Designing an antibody Fv against the cytochrome c oxidase copper chaperone

The target is the cytochrome c oxidase copper chaperone: MAGKEPTSTKANGTEGPVLGKSGKRICCSCPTTKKARDLCVVNKGEDHCKDVIEAHKACLRSEGFTVK

The starting Fv, numbered sequentially along each chain: VH: QVQLVQSGAEVKKPGSSVKVSCKASGGSRTFVLELYSWVRQAPGQGLEWMGGILPILDLDNYAQKFQGRVTITADESTSTAYMELSSLRSEDTAVYYCARETDTDTLDVWGQGTTVTVSS VL: DIQMTQSPSSVSTSVGDRVTITCRASQDIDINLAWYQQKPGKAPKLLIYDASTLQSGVPSRFSGSGSGTDFTLTISTLQPEDFATYYCQQDLGLPLTFGGGTKVDIK

The two are predicted to dock like this:
Amino acid sequence: MAGKEPTSTKANGTEGPVLGKSGKRICCSCPTTKKARDLCVVNKGEDHCKDVIEAHKACLRSEGFTVK
Amino acid sequence: QVQLVQSGAEVKKPGSSVKVSCKASGGSRTFVLELYSWVRQAPGQGLEWMGGILPILDLDNYAQKFQGRVTITADESTSTAYMELSSLRSEDTAVYYCARETDTDTLDVWGQGTTVTVSS
Amino acid sequence: DIQMTQSPSSVSTSVGDRVTITCRASQDIDINLAWYQQKPGKAPKLLIYDASTLQSGVPSRFSGSGSGTDFTLTISTLQPEDFATYYCQQDLGLPLTFGGGTKVDIK
């Protein structure tokens, strides 16, 4: 986070910052919840992982990302 | 290891559209978790990022230059990403690559490229 | 957009030579810099990420250095298979942007 603020760049009309508070892009932010989500999806398939997917999205929102 | 296999070469007329496919093999459940980007290269020119998609977040982004002409989509059931470019012009003649972004934020797996030629 | 300026645009050189390619970012990108090798008719191949980390399977004669705005790719002892075009690319922000490329040709 080191004092870096989120920057917002609209490439497709999508709102939200390019970088989260941690200075990482959305693909790579929130590593703990991302790992939990990824493990669940690999083992059980996306449809059986709604709780861990939503937990990761909540973390992404706390990083400043706009996530549905 | 995942491989990206793209659809074959296309010859198109100005004003038409092209849709290029990019099938990810070797990781059916992991497809939705990966970011897929599209990069093009005109003859004798450098590399130009067009946009990308992260299916599990339903998130697509586009370079401003292509906004309004490019649509990037994904079909989870076939592990295939698509890039559609409309209103083609001769300047759109290029090789179009799909590439997967890794945990290292780099494009480590690339498709073989799809040549699109736009001519009268 | 973050502009990447790469130099030289081409170099003529011989097997066994040391080759140095530079890349400058229009703003501080920390270590968010990758290097790619591309041979004619082929897709780019990732060589180096995070400015200095070798991708798996890349020979140790390739090295990267730098941070902030100034970056260098070095080939310590050029091999015949290293004649190619090299690109830098920043991955700090969108759009992802590439340098203009450096063509390394046989003298």

All structures and effects on binding described here come from calculation, not experiment.

The first design combines heavy S28G, heavy T104G and light D91N. Neither heavy residue has a steady target contact, and light D91 only grazes target R25. The result is a better predicted binder and becomes the baseline. Heavy G28 stays clear of the target, heavy G104 brushes target C28, and light N91 still grazes target R25. Heavy R29 gains contact with target V41, while heavy D105 leaves target C28. These small changes do not single out any one swap.

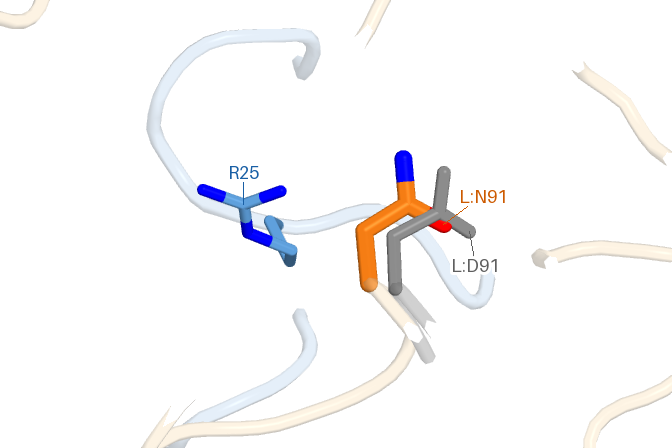
Light D91N beside target R25, with the old side chain gray, the new one orange and target residues blue. Dashes in these pictures mark polar contacts in a single prediction; the text goes by what most predictions agree on, which may be fewer bonds.

Heavy L33Y is paired with heavy N61I. In CDR-H1, L33 rests against the helical target residues D38 and V41, while heavy N61 has no stable contact. Predicted affinity falls sharply. The Fv binds in a different pose, with heavy Y33 off the target and heavy I61 against target L39. Tyrosine may be too bulky for the leucine's place, though either swap could be responsible.

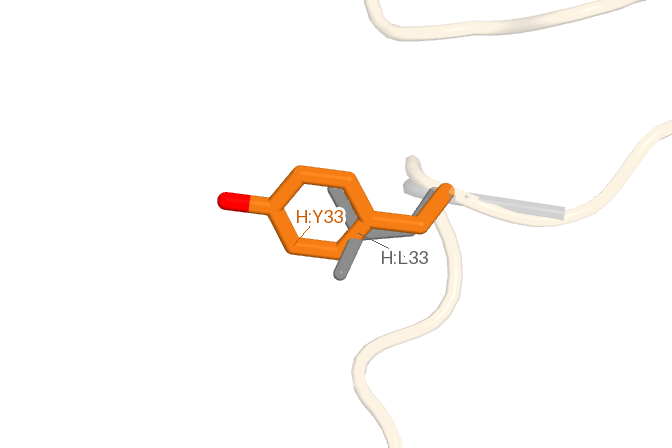
Heavy L33Y with the old and new binders superposed and no target residue near enough to draw.

Another design joins heavy L33I to heavy I56Y. Heavy L33 lies on target D38 and V41, and heavy I56, in CDR-H2, lies on target R37 and E46. The calculation strongly disfavors the pair. No reliable pose emerges, so there are no new contacts to interpret. Reshaping two hydrophobic contacts at once may spoil the fit.

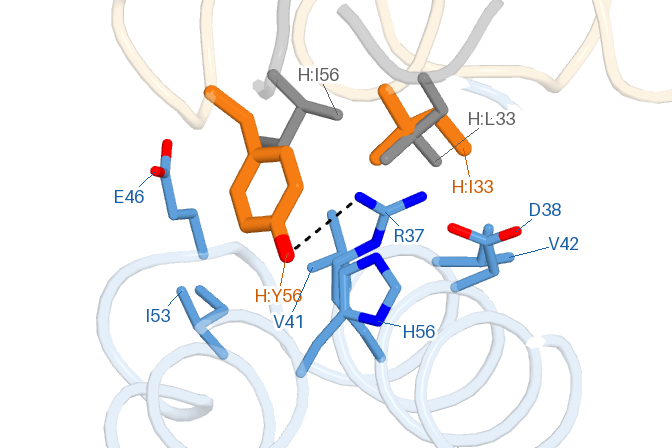
Heavy I56Y and L33I with target R37, D38, V41, V42, E46, I53 and H56.

Next come heavy L57V and E101W. Heavy L57 nestles against target I26, K57 and L60, and heavy E101, in CDR-H3, forms a salt bridge with target R25. This is a far poorer predicted binder, and the Fv cannot be placed with confidence. Valine has less reach than leucine, and tryptophan replaces a complementary charge with bulk. Either could matter.

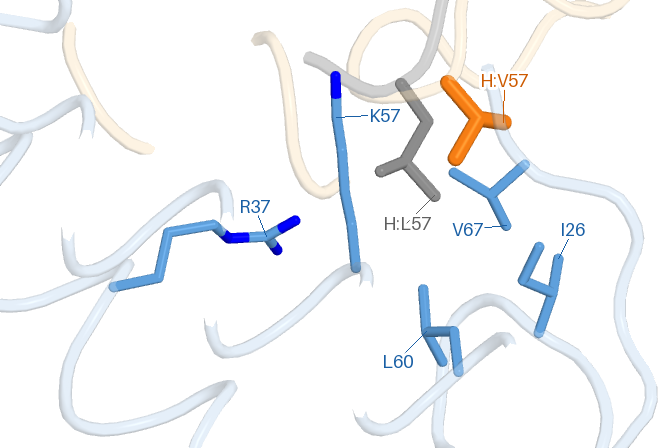
Heavy L57V, laid onto the earlier pose, with target I26, R37, K57, L60 and V67.

Heavy L33H, L57M and E101Y together replace the residues that touch target D38 and V41, the target I26/K57/L60 patch and target R25, respectively. They are predicted to weaken binding greatly. In a new pose, heavy H33 has no steady partner, and heavy Y101 skims target T32 and K35. Heavy M57 meets target V52 and makes a backbone hydrogen bond with target K44. These contacts apparently cannot replace the original ones.

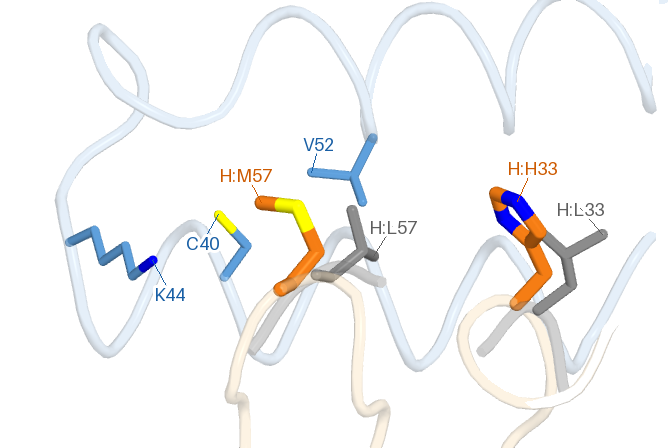
Heavy L57M and L33H with target C40, K44 and V52.

Heavy V32P alters a CDR-H1 residue that lightly touches target V41 and E46. Predicted affinity rises, and the swap joins the baseline. The proline only brushes target E46, and heavy D103 now sits near the like-charged target D38, so the contacts do not explain the gain. Proline restricts the backbone and may hold the loop in a shape that suits neighboring heavy L33.

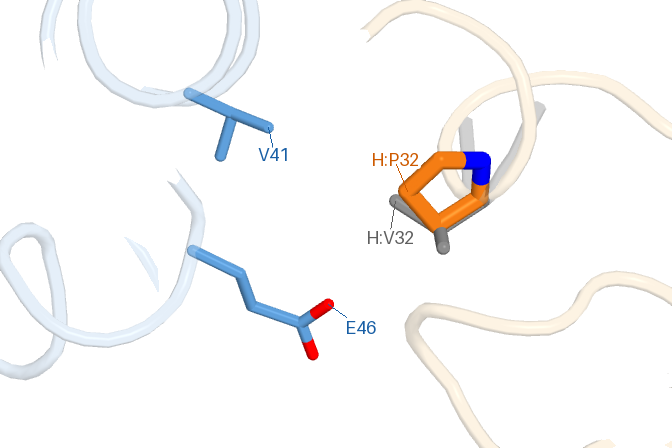
Heavy V32P with target V41 and E46.

Heavy L35A shortens a side chain that leans on target C27. The design is a poorer predicted binder. Alanine no longer reaches the target, and the lost hydrophobic contact probably outweighs any relief from heavy D103 moving away from target D38.

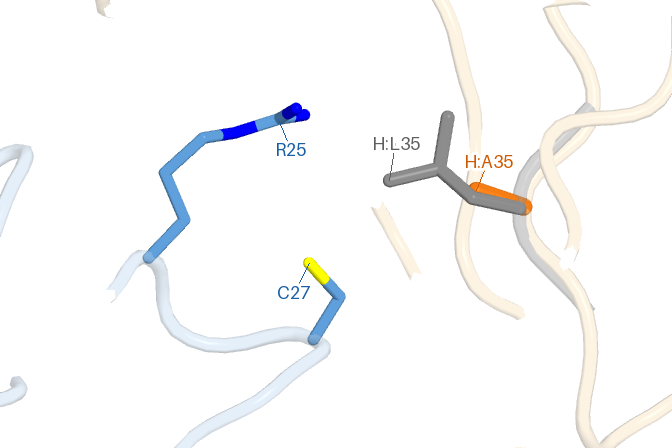
Heavy L35A with target R25 and C27.

In CDR-L3, light L96Y replaces a leucine that just reaches target R25. Predicted affinity drops steeply. The tyrosine lies against target K35 and hydrogen bonds to it, but the pose shifts and heavy R29 loses target V41. The larger ring may fit only by displacing the Fv.

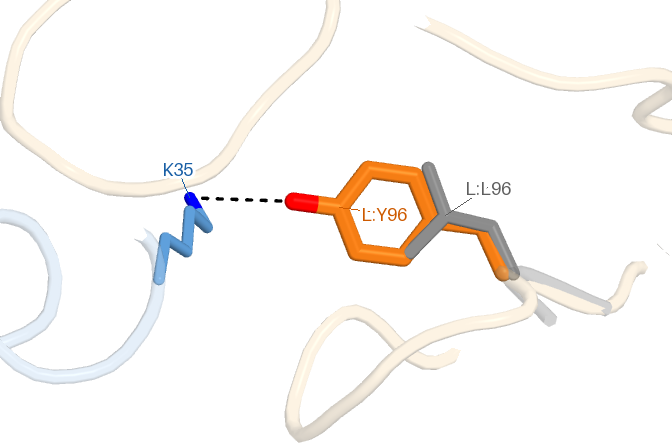
Light L96Y with target K35.

Heavy T106L, light N32F and light S52D change three CDR residues that have no lasting target contact. The calculation disfavors the combination. None of the new side chains finds a steady partner either, so the contacts leave the loss unexplained.

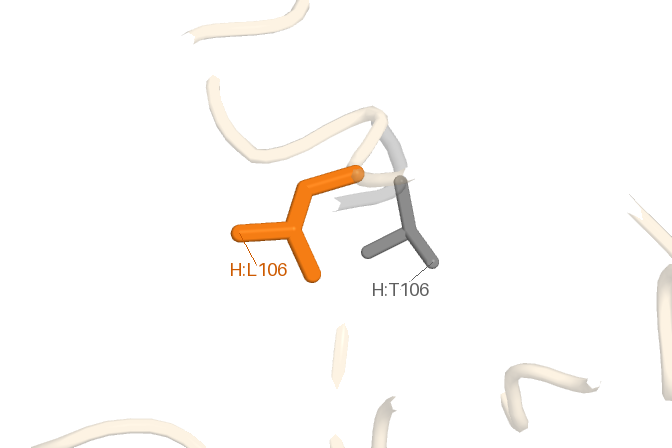
Heavy T106L, with no target residue near enough to draw.

A further design carries heavy P32D, L33M and L57F. The proline grazes target E46, heavy L33 covers target D38 and V41, and heavy L57 sits on target I26, K57 and L60. Binding is predicted to be much weaker. The Fv docks differently, with heavy D32 and M33 off the target and heavy F57 on target D51 and V52. Losing both leucines is a plausible cause, although losing the proline may contribute.

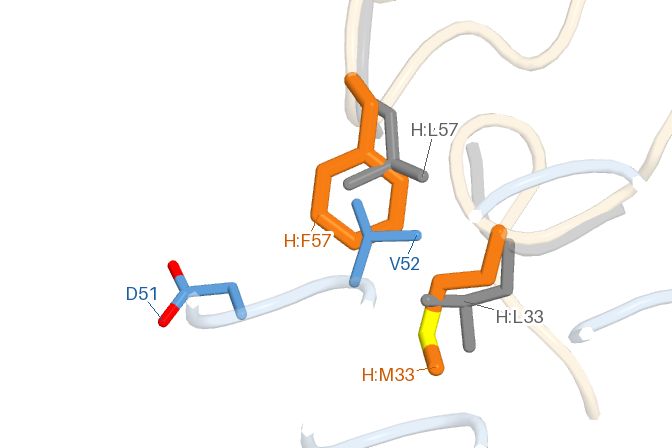
Heavy L57F and L33M with target D51 and V52.

Light N32F appears again, now with light P95T. Neither original residue touches the target consistently. The pair is favored by the calculation and enters the baseline. Light F32 lies against target R25, an arrangement that suits an aromatic ring and an arginine, and light T95 brushes target A11 and N12. Heavy D58 gains a backbone hydrogen bond with target K68, heavy I56 reaches target I53, and light L92 meets target V18. Heavy R29 gives up target V41 and G45, and heavy L59 leaves target I26. Since F32 made no steady contact in its earlier combination, its value may depend on the accompanying swaps.

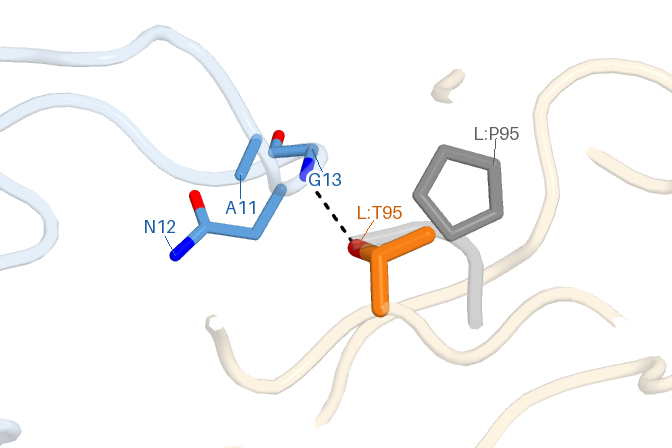
Light P95T with target A11, N12 and G13.

Light Q27L and L92R replace a glutamine that skims target T9 and a leucine that rests on target V18. Predicted affinity falls. Light L27 has no steady contact, and light R92 only grazes target L19 and R25. The pose shifts, adding some heavy-chain packing but separating light F32 from target R25, light L94 from target I26, and heavy D58's hydrogen bond from target K68. Arginine may be a poor match for a hydrophobic spot near another arginine, though its effect is not isolated.

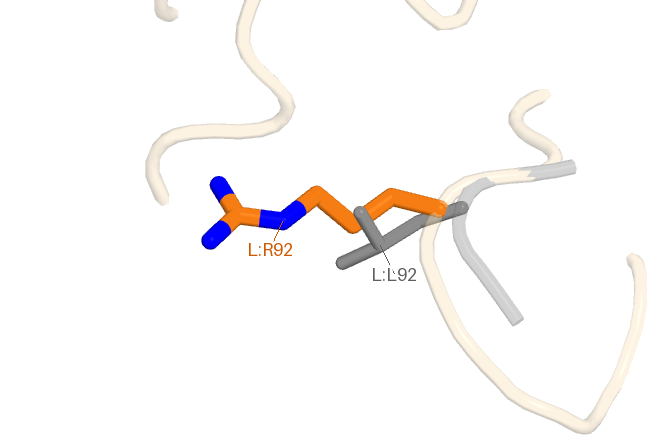
Light L92R with the old and new binders superposed and no target residue near enough to draw.

Light D50E lengthens a CDR-L2 side chain in slight contact with target R25. Predicted affinity is essentially unchanged, and the baseline keeps aspartate. Glutamate does form a salt bridge with target R25, but the cost of desolvating and ordering it may cancel the benefit.

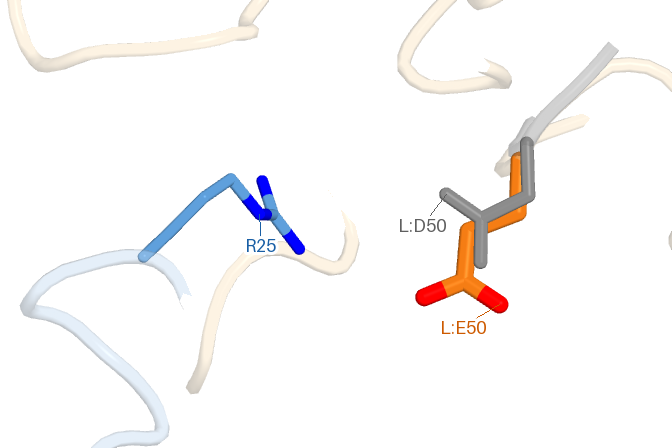
Light D50E with target R25.

Heavy L57Y changes only the leucine on target I26, K57 and L60. It gives a much poorer predicted binder. Tyrosine hydrogen bonds to target R37 and touches target H56, K57, L60 and V67, but loses target I26. As the pose shifts, heavy E101 regains a salt bridge with target R25, while heavy D58 loses its bonds to target K68 and light F32 leaves target R25. Together with the earlier valine, methionine and phenylalanine designs, this suggests that the site suits leucine's particular shape.

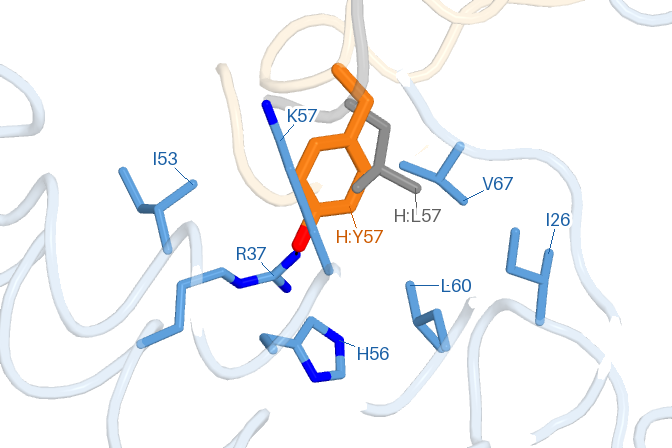
Heavy L57Y with target I26, R37, I53, H56, K57, L60 and V67.

Light N91S trims a residue that now makes a backbone hydrogen bond with target R25. The swap is predicted to weaken binding considerably. Serine keeps that bond, and although the pose shifts, the Fv even gains contacts, including heavy E101 with target R25 and light L92 with target L19. The contacts do not account for the loss; the asparagine side chain may help shape CDR-L3.

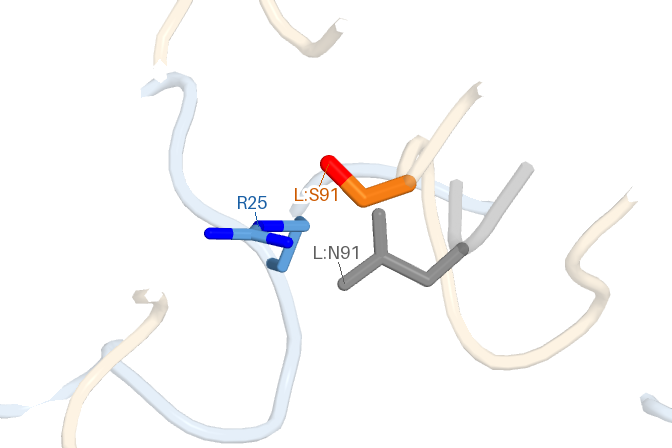
Light N91S with target R25.

The best design carries heavy S28G, V32P and T104G with light N32F, D91N and P95T. It is a far better predicted binder than the starting Fv and has a confidently modelled interface: VH: QVQLVQSGAEVKKPGSSVKVSCKASGGGRTFPLELYSWVRQAPGQGLEWMGGILPILDLDNYAQKFQGRVTITADESTSTAYMELSSLRSEDTAVYYCARETDGDTLDVWGQGTTVTVSS VL: DIQMTQSPSSVSTSVGDRVTITCRASQDIDIFLAWYQQKPGKAPKLLIYDASTLQSGVPSRFSGSGSGTDFTLTISTLQPEDFATYYCQQNLGLTLTFGGGTKVDIK

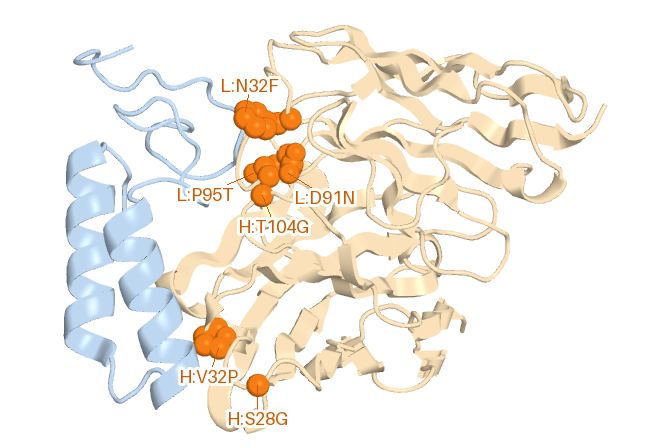
The final complex, with the target pale blue, the binder pale orange and side chains that differ from the start as orange spheres.

Against this target, the predictions favor medium-sized aliphatic side chains at the center of the interface: heavy L57 on target I26, K57 and L60, heavy L33 on target D38 and V41, and heavy I56 on target R37, E46 and I53. The evidence is clearest at heavy 57, since heavy 33 and 56 change only in combinations. Proline is preferred to valine at heavy 32, and leucine to alanine at heavy 35. Around this center, heavy R29 hydrogen bonds to the backbone of target V42 and N43, and the acidic heavy D58 and D103 pair with target K68 and K34. On the light chain, the favored arrangement puts aromatic F32 and asparagine N91 at target R25, with leucines 92 and 94 on target V18 and I26.

The calculations argue against tyrosine at heavy 57 or light 96, serine at light 91, and replacing several central contacts at once. An added hydrogen bond or salt bridge does not by itself raise predicted affinity, especially when the Fv has to move to make it.